A surface that mixes exposed leucines with charged and polar side chains asks two things of an antibody: it must cover the greasy patches, and it must find partners for the polar groups it takes away from water. That is the problem posed by this largely helical site on a bacterial MarR family transcriptional regulator.

The target sequence is: MAVGLQPSRLLAAHLQMERQEGLTLFKLTADAQARLEDLLVRLKGVGLTSEEQAELDAMAELDRIFTYINAQLALAQGQASGP

The starting antibody Fv is: VH: QVQLVESGGVVVQPGGSLRLSCAASGFNFGDYEMHWVRQAPGKGLEWVSLISGSGSTTHYSDSVKGRFTISRDNSKNSLYLQMNSLRTEDTALYYCAKDDFFFQGGYYFDAWGQGTLVTVSS VL: QSVLTQPPSASGTPGQRVTISCSGSSASIEYNDVNWYQHLPGTAPKLLIYSNNKRPSGVPDRFSGSKSGTSASLAISGLQSEDEADYYCAAVDSSGLTVFGGGTKLTVL

Co-folded model of the target and the binder:
Amino acid sequence: MAVGLQPSRLLAAHLQMERQEGLTLFKLTADAQARLEDLLVRLKGVGLTSEEQAELDAMAELDRIFTYINAQLALAQGQASGP
Amino acid sequence: QVQLVESGGVVVQPGGSLRLSCAASGFNFGDYEMHWVRQAPGKGLEWVSLISGSGSTTHYSDSVKGRFTISRDNSKNSLYLQMNSLRTEDTALYYCAKDDFFFQGGYYFDAWGQGTLVTVSS
Amino acid sequence: QSVLTQPPSASGTPGQRVTISCSGSSASIEYNDVNWYQHLPGTAPKLLIYSNNKRPSGVPDRFSGSKSGTSASLAISGLQSEDEADYYCAAVDSSGLTVFGGGTKLTVL
Repeated sequence: MAVGLQPSRLLAAHLQMERQEGLTLFKLTADAQARLEDLLVRLKGVGLTSEEQAELDAMAELDRIFTYINAQLALAQGQASGP
Repeated sequence: QVQLVESGGVVVQPGGSLRLSCAASGFNFGDYEMHWVRQAPGKGLEWVSLISGSGSTTHYSDSVKGRFTISRDNSKNSLYLQMNSLRTEDTALYYCAKDDFFFQGGYYFDAWGQGTLVTVSS
Repeated sequence: QSVLTQPPSASGTPGQRVTISCSGSSASIEYNDVNWYQHLPGTAPKLLIYSNNKRPSGVPDRFSGSKSGTSASLAISGLQSEDEADYYCAAVDSSGLTVFGGGTKLTVL
């Protein structure tokens, strides 16, 4: 059974929050971003091992999760201003 | 040279089932996320589903969730779409598409197939 | 809600500049990259612009993209008859998944 990347492990190593123009946004850490870039270089070159592919899959899913959360935060801030 | 070739589109009745295939070549298929995108007659493009390179993660549009299942067989460089409980609004040209990863909260489709036509009619 | 809105049609004469708009939201266009696809009837769709304003190899520099706030724009300068096609913008929406604009049919007069 492949041990899938669990959300709790991903968050501890890969998540930061950054304030941008009064909004807190969820982003990959600098280390996670550098690792992702390295994986993409390998992808375009020699290809990925199965472990590296699972890592890239997990990072892509994290990016989707952060996009969702950041969108909900932006919507909540807009609605909080009311009429 | 990246090539994607869809097959399996036929005429089918409402409530029926159909499986589409997409044969991939010219890239390390198992390394890339793959997508299905459809276009109903006279309509625009509609994203349908994605599957991660390893196959461990899938996502679906609300219009097909619970009825369609995306899968892949990396040993055969093949992508599949199992379509159940088909409706007339599922009539469309179905495209297989490859994404190219990026860092900024989105992705783009850098290769597409020619499409396979599914017609759902009584 | 996270619908990308394009004009249904546009037109121009050869040699002119045409722009196609794509309106969205903070959750789609403002915070996420916009991509553009060209679709010639009877062929596969083709990536035209990615990451708001970048061109893949093989796409002429008369195609350009831009983004401001919740709106994106595709510009085609030096319009040619082979540019007659459907054009789609795309971005991720508030679900983190791709949504396409409704498409713009460009006619070259």

HC and LC mark residues of the binder's heavy and light chains, numbered sequentially along each chain and not by an antibody scheme. Every structure here is modelled, and every verdict on binding is a prediction drawn from the modelled interface, not a measurement.

At the start, HC F101 in CDR-H3 lies against target L40, L43, L56 and A60. Around it, HC D100 and HC E33 form salt bridges with target K44 and R64, respectively, while CDR-H2 hydrogen-bonds to target D57 and E61. CDR-L1 rests on target L23, A71 and A74. Each step is made from, and compared with, the best design so far, which I call the reference.

The first step, HC H59Q in CDR-H2, gives a poorer predicted binder. The histidine hydrogen-bonds to target E61. Glutamine can donate a hydrogen bond too, but it is more flexible, so the ring's fixed geometry may matter. The variant has no reliable pose against which to check that idea.

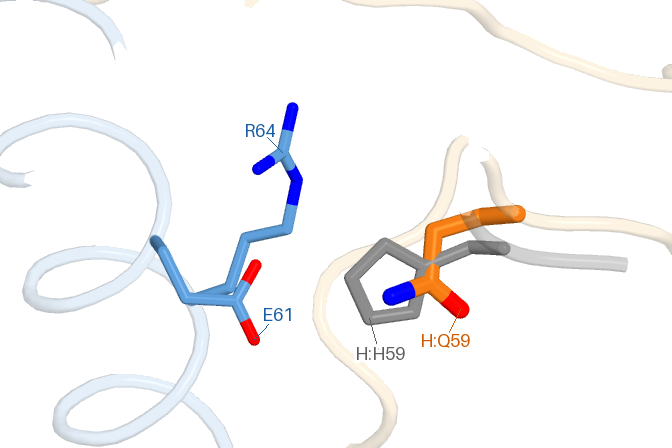
HC H59Q is shown near target E61 and R64, with the old side chain in gray, the new one in orange and target residues in blue. Here and below, any dashes link polar atoms that lie close in one sampled model; the text counts only contacts that most of the models share.

Pairing HC F103L + LC G96F brings a predicted loss. HC F103 in CDR-H3 leans on target L36, while LC G96 in CDR-L3 only grazes target R64 and T67. Neither replacement can be placed with confidence. A smaller hydrophobic contact or crowding where the glycine was could each be responsible, and this step cannot separate them.

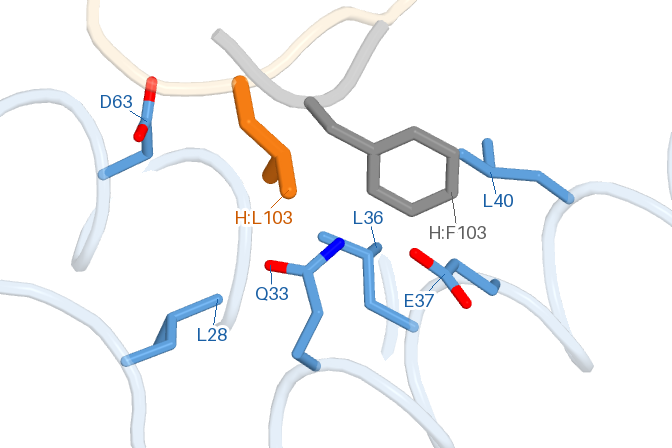
HC F103L is shown with target L28, Q33, L36, E37, L40 and D63.

With LC V92N, predicted affinity is essentially unchanged, and the starting design remains the reference. This CDR-L3 valine only brushes target T67, so there may be little to lose by making it polar. Where the asparagine settles is uncertain.

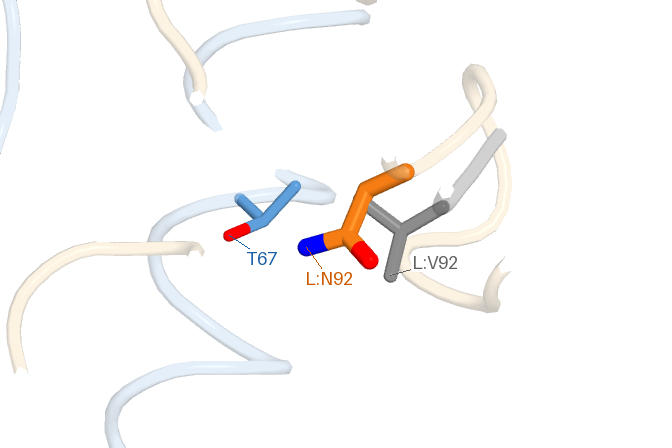
LC V92N is shown beside target T67.

The combination HC G30L + HC L50F ranks worse. HC G30 in CDR-H1 sits at the fringe of target Q53, and HC L50 in CDR-H2 lies against target R64. Both changes add bulk, and a phenyl ring might disturb the arginine's salt bridge to HC E33. The modelled geometry is too uncertain to confirm this, and neither change is tested alone.

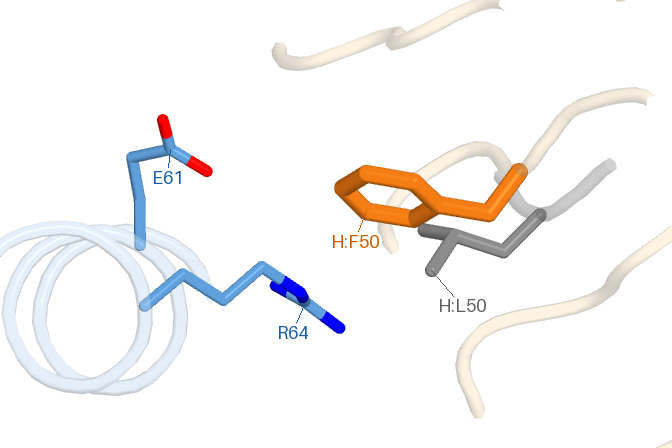
HC L50F is shown with target E61 and R64.

Next, HC F101W + LC D93Y is expected to be a weaker binder. HC F101 occupies the patch formed by target L40, L43, L56 and A60, whereas LC D93 in CDR-L3 hardly reaches target T67. Tryptophan may be too large for a space that suits phenylalanine, but the variant lacks a dependable pose and the tyrosine could share the blame.

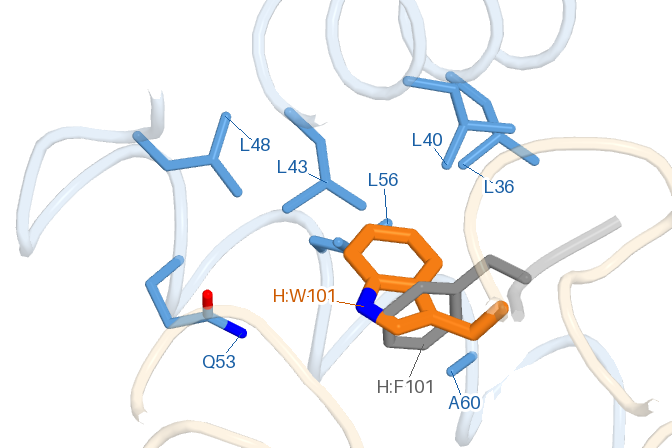
HC F101W, laid onto the earlier design's pose, is shown among target L36, L40, L43, L48, Q53, L56 and A60.

HC D31T in CDR-H1 ranks level with the reference and is not kept. The aspartate touches target L43 and L48, hydrogen-bonds to the backbone of L48, and uses its own backbone to bond to target Q53. Threonine keeps the L43 contact and the bond to Q53, but trades the L48 interactions for packing against Q53. The exchange appears to be about even.

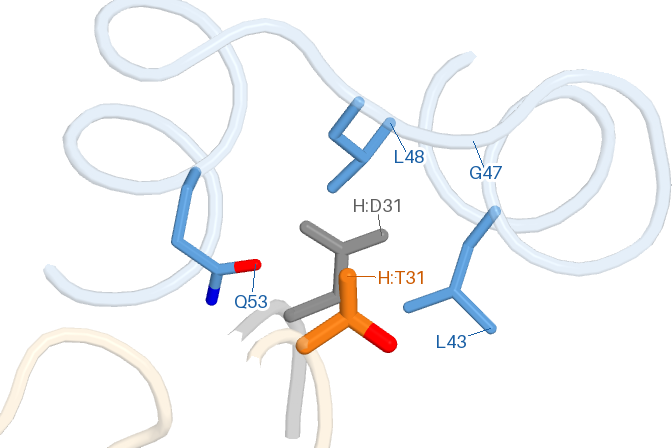
HC D31T is shown with target L43, G47, L48 and Q53.

With HC G30Y + HC S54K, predicted affinity decreases. HC S54 in CDR-H2 holds target D57 through both its backbone and its hydroxyl, while HC G30 scarcely meets target Q53. Lysine looks attractive beside an aspartate, but its long chain is unlikely to reproduce serine's close grip. Neither new residue is reliably placed, and since both variants that replace HC G30 lose ground, the glycine itself may also matter.

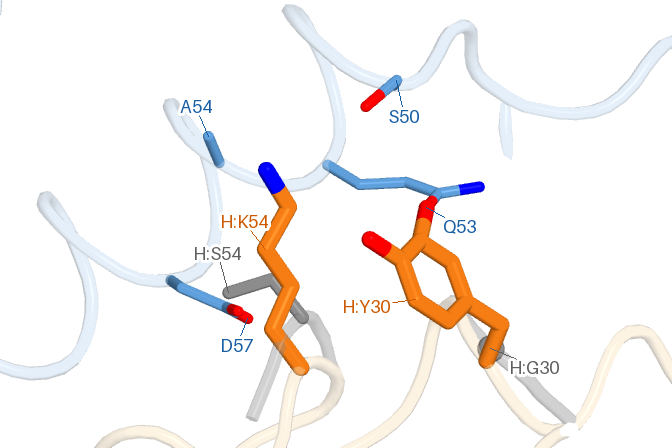
HC G30Y + HC S54K is shown with target S50, Q53, A54 and D57.

Trimming a methyl group with HC T57S makes no appreciable difference to predicted binding. In CDR-H2, the threonine rests against target E61, and the serine hydrogen-bonds to it instead. One modest interaction seems to stand in for another, so the reference keeps threonine.

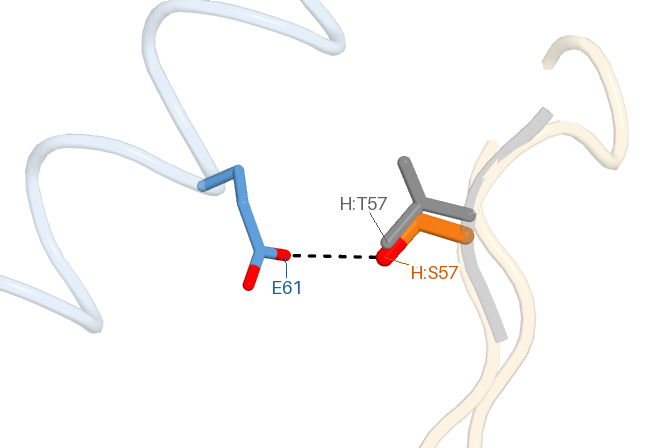
HC T57S is shown beside target E61.

The single change HC F101Q is a predicted loss. It removes the phenyl ring from target L40, L43, L56 and A60 and offers a polar amide, whose position remains unresolved. Those aliphatic side chains cannot repay an amide for the water it gives up, which is the likely difficulty.

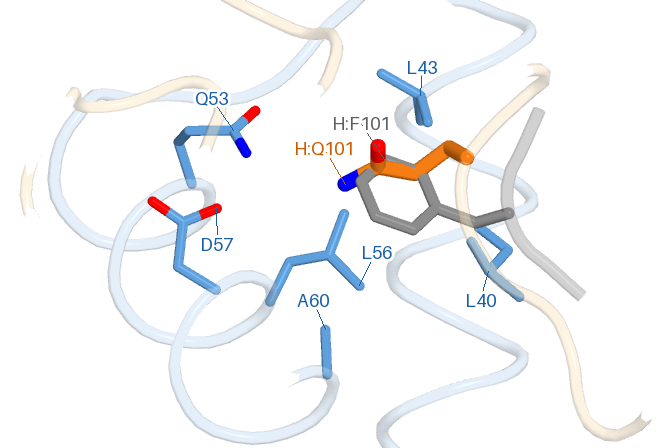
HC F101Q is shown among target L40, L43, Q53, L56, D57 and A60.

HC D31S gives a better predicted binder and becomes the reference. Like threonine, serine gives up the aspartate's contacts with target L48 while keeping the L43 contact and the backbone bond to target Q53. It also adds a side-chain hydrogen bond to Q53. Threonine removes the same charge without benefit, so this extra bond is a more plausible explanation than neutrality alone.

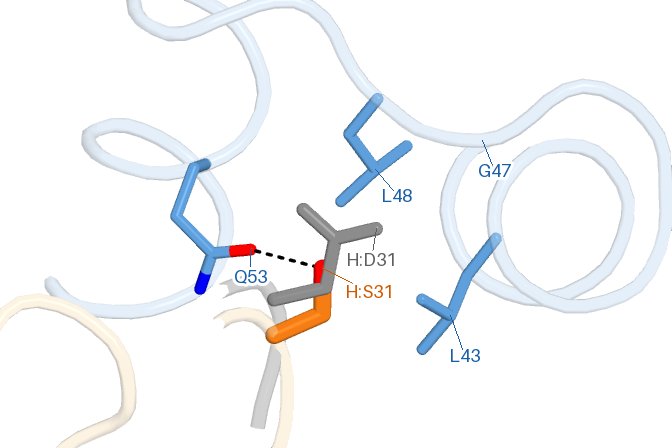
HC D31S is shown with target L43, G47, L48 and Q53.

On that background, HC Y107L in CDR-H3 ranks worse. In the reference, the tyrosine hydrogen-bonds to the backbone of target A60 and lies along target R64, whereas leucine makes no lasting contact with the target. The position seems to use both tyrosine's reach to the helix backbone and its flat ring, a good partner for arginine.

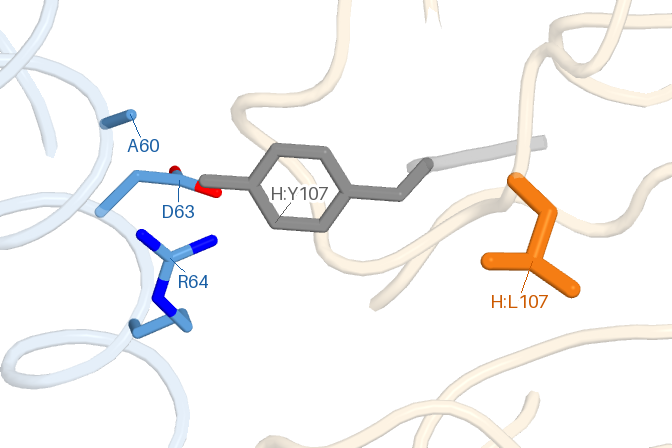
HC Y107L is shown with target A60, D63 and R64.

Reversing a charge in CDR-L1 with LC E30R produces a predicted gain, and the change is carried forward. The glutamate sits close to target E21, acid against acid. Arginine instead lies against E21 and forms a salt bridge with it. A hydrogen bond between HC Q104 and target Q33 disappears elsewhere, but turning repulsion into attraction apparently outweighs that cost.

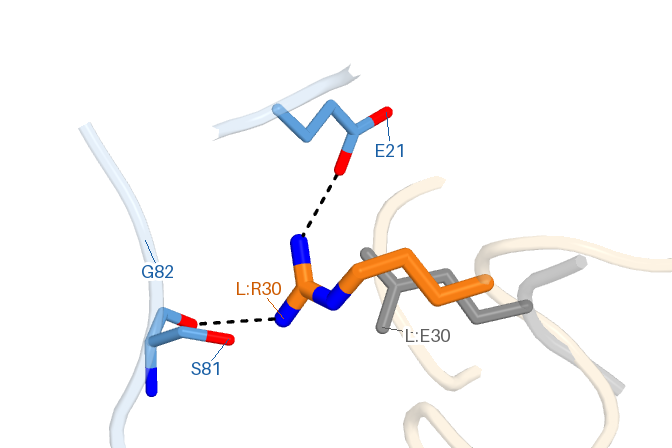
LC E30R is shown with target E21, S81 and G82.

Next door, LC Y31F leaves predicted affinity about where it is, and the reference stands. The tyrosine now nestles among target Q20, E21, L23, L25 and A74 and hydrogen-bonds to the backbone of E21. Phenylalanine loses that bond but preserves the packing, which suggests that the ring does most of the work.

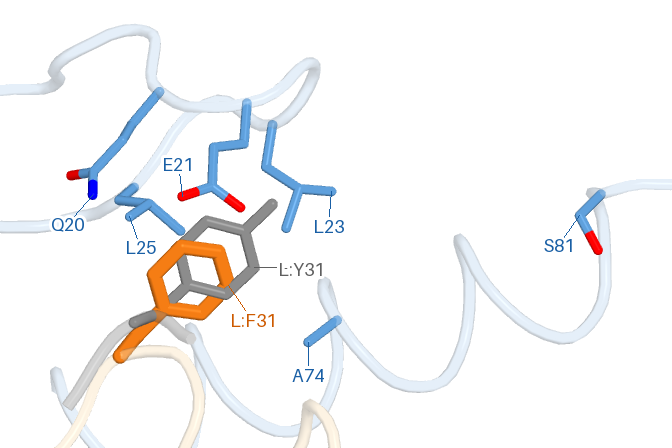
LC Y31F is shown among target Q20, E21, L23, L25, A74 and S81.

HC F101H is expected to be a far weaker binder. In the current reference, phenylalanine covers target L40, L56 and A60, while histidine manages only a glancing contact with L40. Its neighbour HC F102 picks up A60, evidently without making up the deficit. Taken with the glutamine result, this suggests that the patch needs a nonpolar surface, which a smaller, polar ring cannot supply.

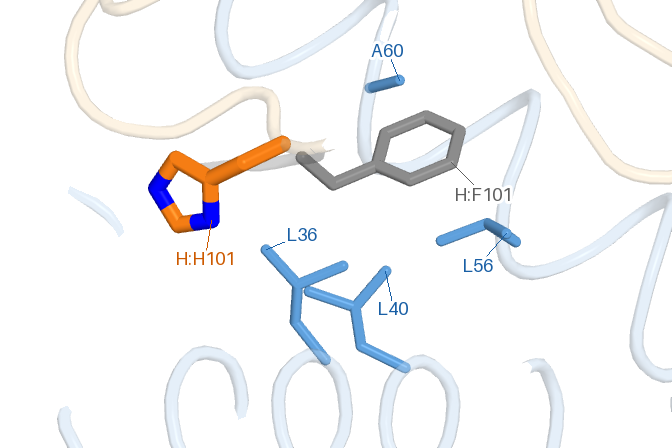
HC F101H is shown with target L36, L40, L56 and A60.

With LC Y31F + LC V92A, predicted affinity increases, and both changes enter the reference. LC F31 again keeps the ring's packing without the bond to target E21. In CDR-L3, the valine presses on target T67 in the preceding reference, and alanine only skims it. Meanwhile, LC R30 gains hydrogen bonds to the backbone of target E21 and to target Q77.

Because LC Y31F alone is neutral on the same background, the alanine makes the difference here, though it may need the phenylalanine to do so. Its own reduced contact does not explain the gain. Perhaps the smaller side chain lets the light-chain loops settle in a way that helps the arginine.

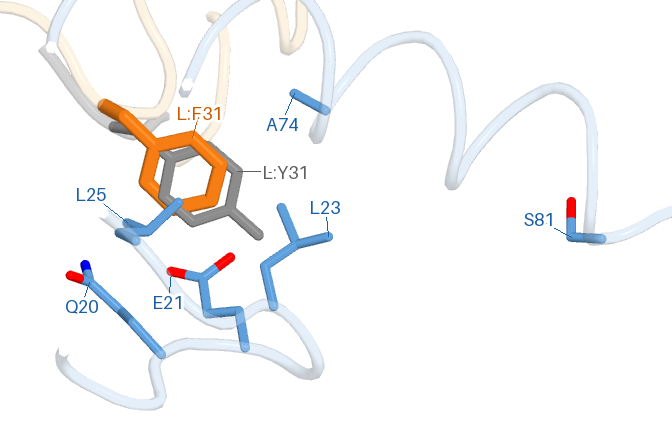
LC Y31F is shown with target Q20, E21, L23, L25, A74 and S81.

LC S94G in CDR-L3 ranks about the same as the reference and is not adopted. The serine's backbone hydrogen-bonds to target Q72, whereas glycine makes only faint contact with target Y68, A71 and Q72. HC N28 also loses its contact with target L43. The contacts do not explain why these losses cost so little.

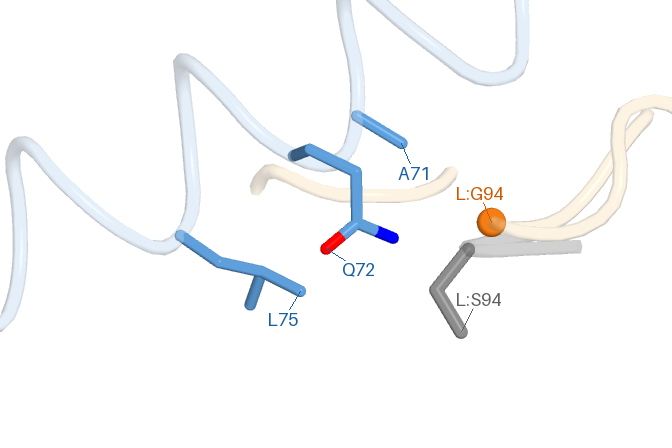
LC S94G is shown with target A71, Q72 and L75.

The best design overall therefore carries HC D31S + LC E30R + LC Y31F + LC V92A. It is a far better predicted binder than the start, although its modelled interface is only moderately confident.

Its sequence is: VH: QVQLVESGGVVVQPGGSLRLSCAASGFNFGSYEMHWVRQAPGKGLEWVSLISGSGSTTHYSDSVKGRFTISRDNSKNSLYLQMNSLRTEDTALYYCAKDDFFFQGGYYFDAWGQGTLVTVSS VL: QSVLTQPPSASGTPGQRVTISCSGSSASIRFNDVNWYQHLPGTAPKLLIYSNNKRPSGVPDRFSGSKSGTSASLAISGLQSEDEADYYCAAADSSGLTVFGGGTKLTVL

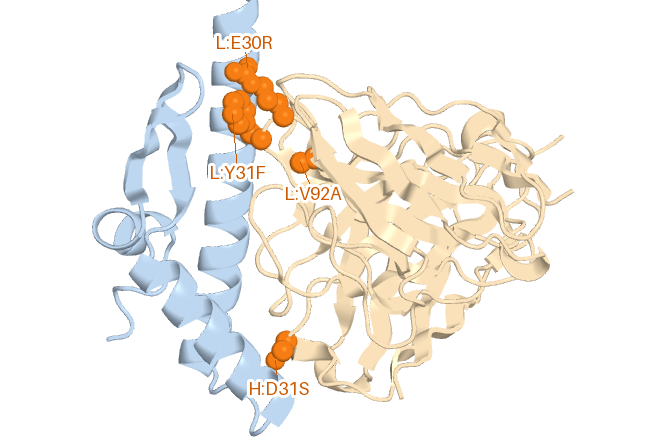
The whole final complex is shown with the target in pale blue, the binder in pale orange and the side chains that differ from the start as orange spheres.

For this target, the predictions favor hydrophobic rings on the leucine patches, with closely matched polar groups around them. The clearest preference is for phenylalanine at HC 101, against target L40, L43, L56 and A60, with HC F103 covering target L36 nearby. Tyrosine is favored at HC 107, where it engages target R64 and the backbone of A60. At LC 31, either phenylalanine or tyrosine covers the patch around target L23, L25 and A74, and the best combination pairs phenylalanine with a small alanine at LC 92.

Among the polar contacts, the predictions favor arginine at LC 30 facing target E21, serine at HC 31 bonding to target Q53, and histidine at HC 59 bonding to target E61. The best design also retains HC S54 on target D57 and the untested salt bridges from HC E33 and HC D100 to target R64 and K44. HC 57 and LC 94 tolerate the smaller residues tried there.

The predictions disfavor a polar side chain at HC 101, an acid beside target E21, and leucine in place of HC Y107. They also argue against added bulk at HC 30, 50, 54 and 101 or at LC 93 and 96, though more tentatively, because that evidence comes only from paired changes with uncertain poses.